Antibody design against NADH-dependent phenylglyoxylate dehydrogenase subunit beta

Target sequence: MKRIMINKDLCTGCLNCYIACIAEHNEKGKSVFDVDLEDIENESRNHITLDSNKKPTPIFCRHCDNPECVITCMSGAMTKDKTTGIVSYDKDKCASCFMCVMSCPYGVLKAESKNKKVVVKCDMCNDRATPRCVENCPTGAIYLDEEG

Starting Fv, with heavy (HC) and light (LC) chains each numbered sequentially: VH: QVQLQQSDAELVKPGASVKISCKASGYTYTYYSIHWVKQKPEQGLEWIGYIDIYDGDTKYNEKFKGKATLTADKSSSTAYMQLNSLTSEDSAVYFCKMGQAMYWGQGTTLTVSS VL: DIVMTQSQKFMSTSLGNRVSVTCKASQNVFTILAWFQQKPGQSPKTLIYSASFRHSGVPDRFTGSGSGTDFTLTINNVQSEDLAEYFCQQTLNEPYTFGGGTKLEIK

The two are predicted to dock like this:
């Protein structure tokens, strides 16, 4: 199964992965023409932060083998596909308890800023073979690997 | 160092097909994509499409659907572009470019002569 | 398709001068824009990615700026080896379109 891997040493903090993720998950037809980065509803499912040495650090969902977000989800909104390994979030089943946000060991999950009843979660770009974040990373800091 | 080595220049007749190769070396990750770009003399650059070496997934510029077919051989780290039903409008230099790390191949000149 | 426009097809300058190449997108591409240098008879070389980040090995005299629809590549202290054509490309939306190019001549 494919996994997003991170080589922090190659990350320059350019935010291509952040912008590409917003563009892919825009509900208005998935067109960049409809995206407004100032719109609180258009949130990236990954983040770039600075460490104590002011170096960029990519924060991504790992689609864990034993995902705490699935384990703590009481409504069944978080599920792991046994074939693909993808951890999916169904907002229509979400009961808004946010135990998944509090339990994620990587701190990548958060409530949507405007609709505070649902969670911002990476889906590996379900409709694409290659996630937009990987495709748009110009240094190779964000890449795919199928390491066993 | 990452290197993209393309096949030699081609001289072909109208109506024929040609297959141009792009071999990648020096890239240590299992996933990468190869993009193809067309440049006619005195004209700009046109993006043709890309192929994911890992699983053969492709995307095409609509202008080149039916003209170009992208394939790859993962075991040899080689991407291929086949151009069909050649005309003089297909005479150009064709470049491959790695999507990650953004290195370019040296180019392959295609001349379609009637 | 997103149209990338480089309004100046030709520019002429002298050694040591500062020159600016412009690129306009027909639609917002945020910062997802690259600049390439193509010397006569050579393949393109990546100069700038993400509007303002220099690719590996690119001299500091090349700088990129802009966001949204208006972008500028600035070459300070122009050298003789900067004789080339310069292209912008957006890679936000497929097809990943290029600008028409700006040829820089050194008098």

All structures and binding effects here are computed predictions, not experimental measurements.

1. The first trial combines HC Y29T/Y50R with LC Y49I. HC Y29 hydrogen-bonds to target N7 and lies against Y143, HC Y50 bonds to target E135, and framework residue LC Y49 bonds to target T12 while covering C14, P138 and T139. Predicted binding is weaker, and the complex cannot be placed reliably. Any of these tyrosines could matter, since each supplies both a ring and a hydrogen bond.

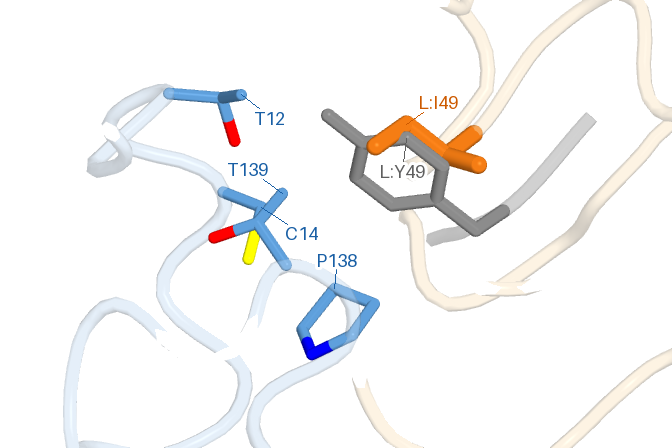
LC Y49I beside target T12, C14, P138 and T139, with the old side chain gray, the new one orange and target residues blue. Here and below, any dashes link polar atoms that lie close in one sampled model; the discussion ignores those that don't recur across predictions.

2. HC D52S shortens a CDR-H2 residue that hydrogen-bonds to target T130. The swap is expected to help and becomes the running best. Serine only grazes T130, but HC T30 gains a bond to the target's L144 backbone, and HC H35 one to E135. Removing a charged group may let the neighbouring loops settle better.

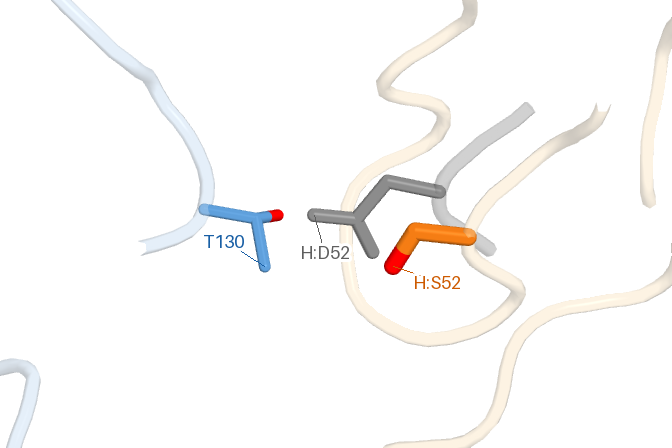
HC D52S beside target T130.

3. In LC I32L/E94Y, the CDR-L1 isoleucine rests against target N16 and I19, and the CDR-L3 glutamate forms a salt bridge with target R128. Predicted binding is far weaker, with no dependable pose. Losing the charge pair is a plausible cause, though the swaps are not separated.

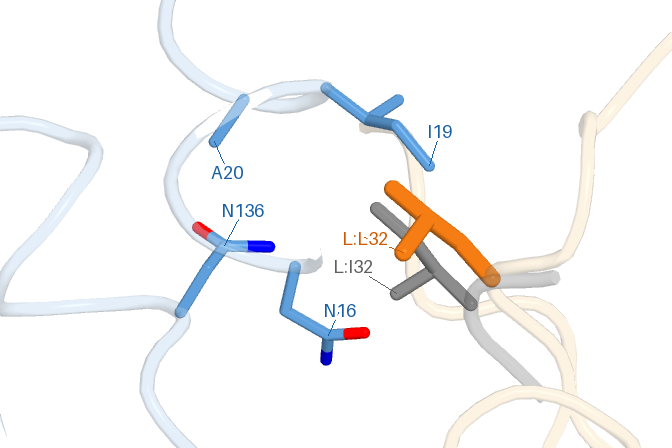
LC I32L near target N16, I19, A20 and N136.

4. HC G99Q adds a side chain where CDR-H3 skims target C137 and P138, while LC H55Y changes a CDR-L2 residue with no stable target contact. The pair is predicted to strengthen binding and is carried forward. The glutamine reaches lightly toward target E135 and N136; the tyrosine still makes no lasting contact. The benefit may be indirect, as HC Q100 and LC T91 gain backbone hydrogen bonds to target G140 and N136, respectively.

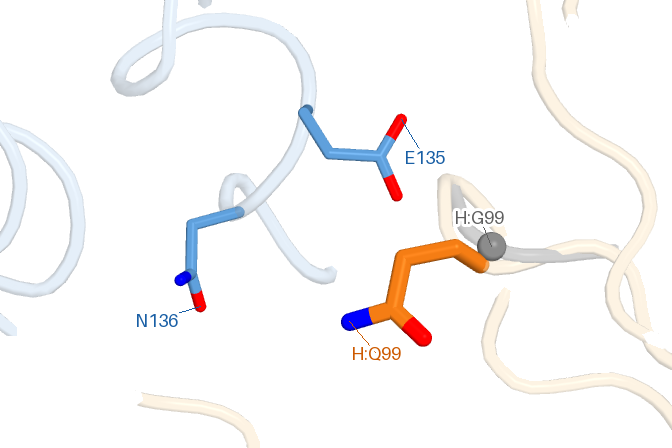
HC G99Q near target E135 and N136.

5. HC D57A/A101L alters a CDR-H2 aspartate lying against target A129 and a CDR-H3 alanine that brushes target P138. Predicted binding is about the same, so the running best stands. The new alanine still meets A129, and the leucine reaches target T139. That added packing may be offset by losses elsewhere, including the salt bridge from HC D55 to target K2.

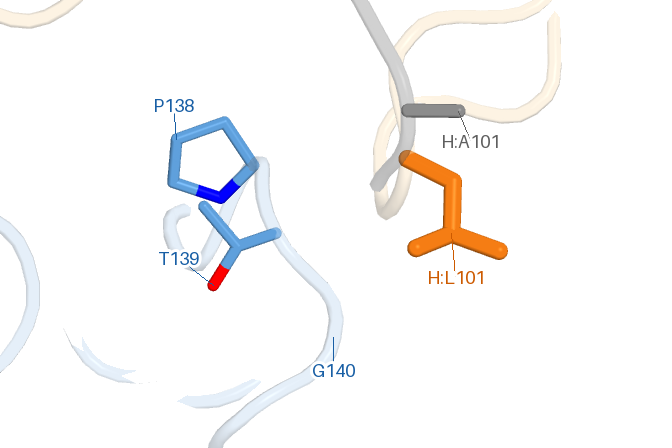
HC A101L beside target P138, T139 and G140.

6. Next comes HC Y54F with LC Y49R/E94G. HC Y54, in CDR-H2, hydrogen-bonds to target E146, LC Y49 spans the target's T12 and P138 loops, and LC E94 pairs with target R128. This is expected to be a much weaker binder, and no trustworthy pose emerges. LC Y49 and E94 have each now been replaced in two unfavorable combinations, which suggests, without proving, that their contacts matter.

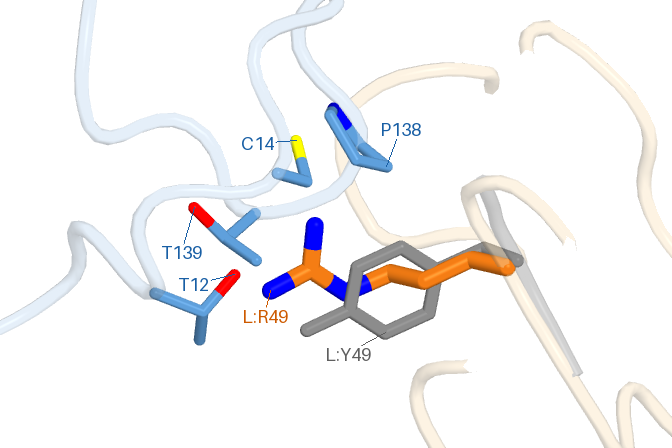
LC Y49R, laid onto the earlier design's pose, near target T12, C14, P138 and T139.

7. LC L92I reshapes a CDR-L3 residue whose backbone hydrogen-bonds to target R132. Predicted binding is essentially unchanged, and the swap is set aside. Isoleucine keeps that bond, as one would expect of a main-chain contact, and adds packing against target A23 that apparently does little alone.

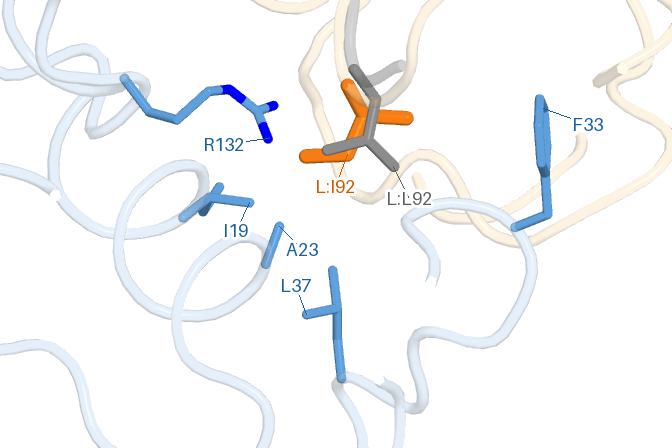
LC L92I among target I19, A23, F33, L37 and R132.

8. HC A101L and LC L92I return, joined by LC Y96W. The alanine skims target P138, the leucine's backbone bonds to target R132, and the CDR-L3 tyrosine only brushes target E135. Predicted binding is stronger, making this the running best. The returning swaps again reach target T139 and A23, and tryptophan lays its broader ring against E135. That ring may make the difference, given the neutral results in trials 5 and 7, but the swaps could also act together.

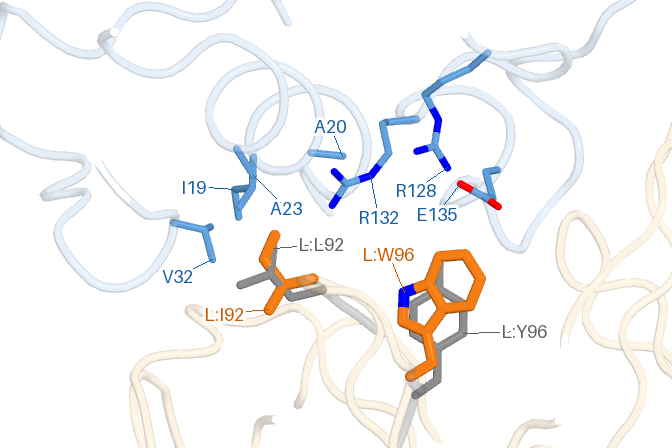
LC L92I/Y96W with target A23, V32, R132 and E135.

9. LC F30Y/I32L changes CDR-L1, where the phenylalanine covers target I19, V35 and L37 and the isoleucine meets target N16 and I19. No clear change in binding is predicted, and neither swap is kept. The tyrosine adds hydrogen bonds to the target backbone at V35 and D36, and the leucine extends to A20, but LC W96 loses its packing against target E135. Leucine is evidently tolerated here, pointing to LC E94Y as the likelier problem in trial 3.

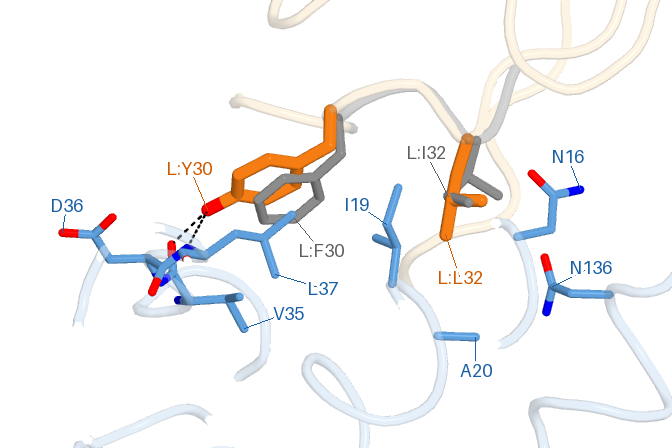
LC F30Y/I32L near target N16, I19, A20, V35, D36 and L37.

10. HC M102N is combined with LC I32L/F53I. The CDR-H3 methionine lies against target P138, the isoleucine against target N16 and I19, and the CDR-L2 phenylalanine along target T12, G13 and C14. The combination is expected to help and takes over as the running best. Asparagine makes no steady contact, LC I53 retains only C14, and LC L32 adds target A20. HC S33 and the HC Q100 backbone gain hydrogen bonds to target E135, so a better fit around that helix may outweigh the lost packing. No single swap can be credited.

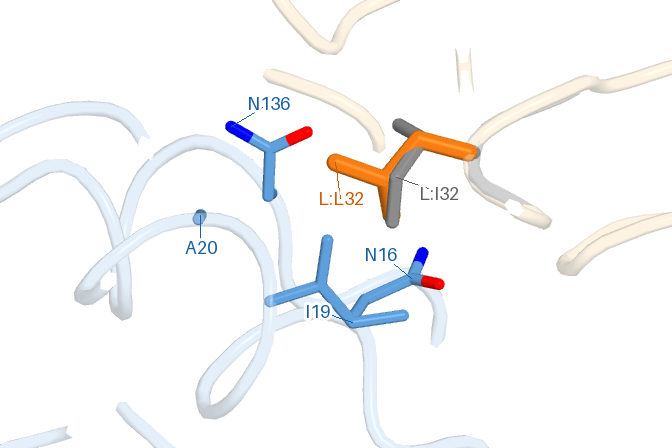
LC I32L beside target N16, I19, A20 and N136.

11. HC Y29L comes with LC L32G/I92Y. The CDR-H1 tyrosine rests on target Y143 and D145, LC L32 on target N16, I19 and A20, and LC I92 on target A23 and V32. The set is predicted to weaken binding sharply, leaving the pose uncertain. Glycine probably leaves a gap against the helix, the new tyrosine may crowd its site, and HC Y29 loses its ring, as in trial 1.

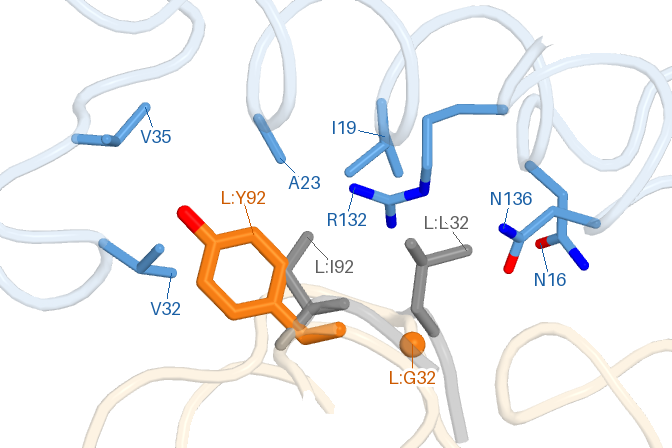
LC I92Y/L32G, laid onto the earlier design's pose, near target N16, I19, A23 and V32.

12. HC Q100L is paired with LC Y49H. The CDR-H3 glutamine lies against target E135 and N136, with a backbone bond to E135; the tyrosine bonds to target T12 and covers C14 and P138. These swaps are expected to hurt and are dropped. Leucine contacts N136 and P138 but loses the E135 bond, while histidine keeps the packing without the T12 bond. Either lost bond could explain the result.

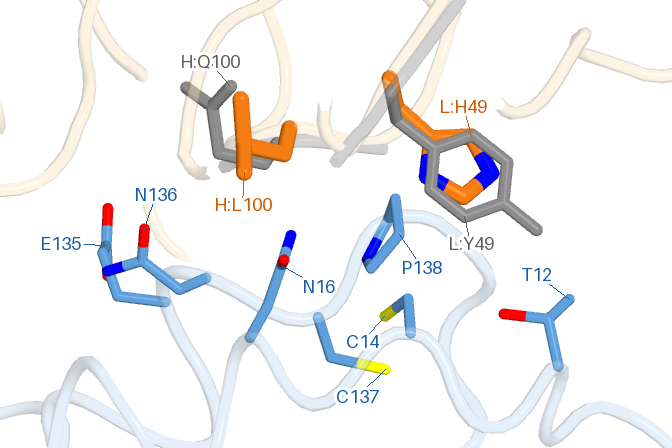
HC Q100L and LC Y49H near target T12, C14, E135, N136 and P138.

13. HC T30N replaces a CDR-H1 threonine that hydrogen-bonds to target D145 through both side chain and backbone. Predicted binding hardly moves, and the threonine stays. Asparagine has no persistent target contact, so those bonds seem to contribute little, perhaps because water can replace them.

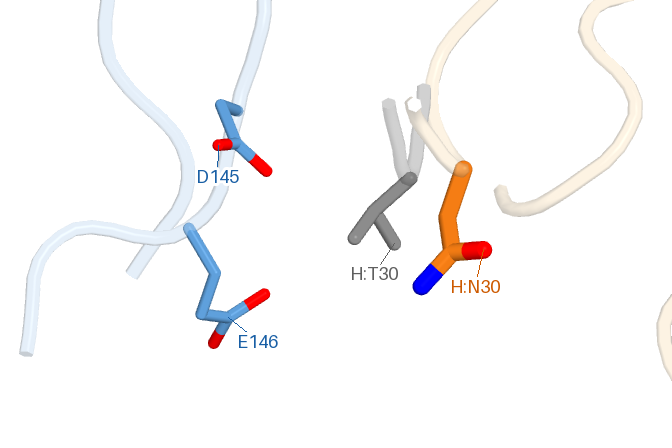
HC T30N beside target D145 and E146.

14. HC Y31G and LC F30L each remove a ring. The CDR-H1 tyrosine lies across target K2, L144, D145 and E146, bonding to E146, and the phenylalanine covers target I19 and L37. Predicted binding is again similar, so the running best holds. Glycine only grazes L144, but HC Y54 moves against K2 and E146, and HC K74 forms a salt bridge with E146, possibly compensating. Leucine preserves the hydrophobic contacts and adds target V35.

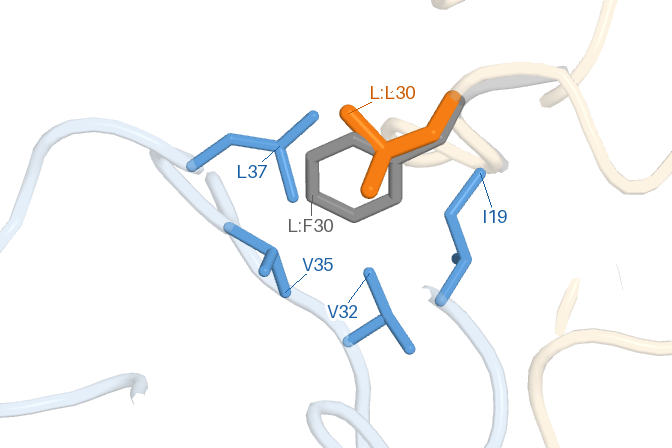
LC F30L among target I19, V32, V35 and L37.

The best design overall comes from trial 10 and is expected to be a far stronger binder than the start, with a confidently modelled interface. It carries HC D52S/G99Q/A101L/M102N and LC I32L/F53I/H55Y/L92I/Y96W.

Final sequence: VH: QVQLQQSDAELVKPGASVKISCKASGYTYTYYSIHWVKQKPEQGLEWIGYISIYDGDTKYNEKFKGKATLTADKSSSTAYMQLNSLTSEDSAVYFCKMQQLNYWGQGTTLTVSS VL: DIVMTQSQKFMSTSLGNRVSVTCKASQNVFTLLAWFQQKPGQSPKTLIYSASIRYSGVPDRFTGSGSGTDFTLTINNVQSEDLAEYFCQQTINEPWTFGGGTKLEIK

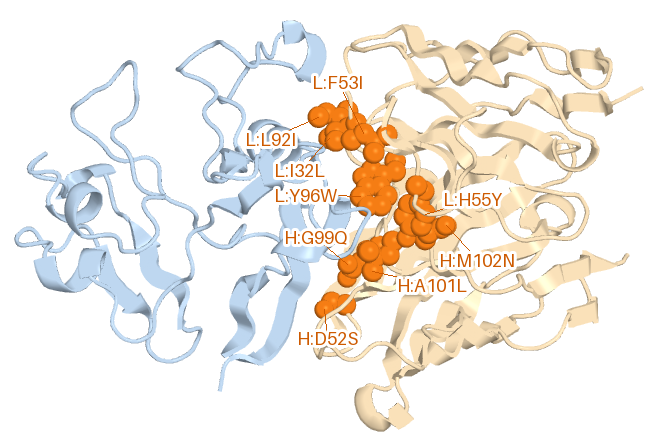
The final complex, with the target pale blue, the binder pale orange and side chains that differ from the start as orange spheres.

The predictions favor surrounding target E135 and N136 with hydrogen-bonding groups and close packing, supplied by HC S33, H35, Q99 and Q100 and LC T91 and W96. The target patch around I19, A20, A23, V32 and L37 suits hydrophobic side chains: an aromatic or leucine at LC 30, and leucine or isoleucine at LC 32 and 92. Tyrosine at LC 49, bonding to target T12, and glutamate at LC 94, facing target R128, look worth keeping, as does HC Y29 against target Y143. Serine is favored over aspartate at HC 52, while HC 30 and 31 appear more forgiving.

The changes to avoid, judged only from combined swaps, are replacing LC Y49, LC E94 or HC Y29, making HC 100 hydrophobic, shrinking LC 32 to glycine, and putting a bulky ring at LC 92.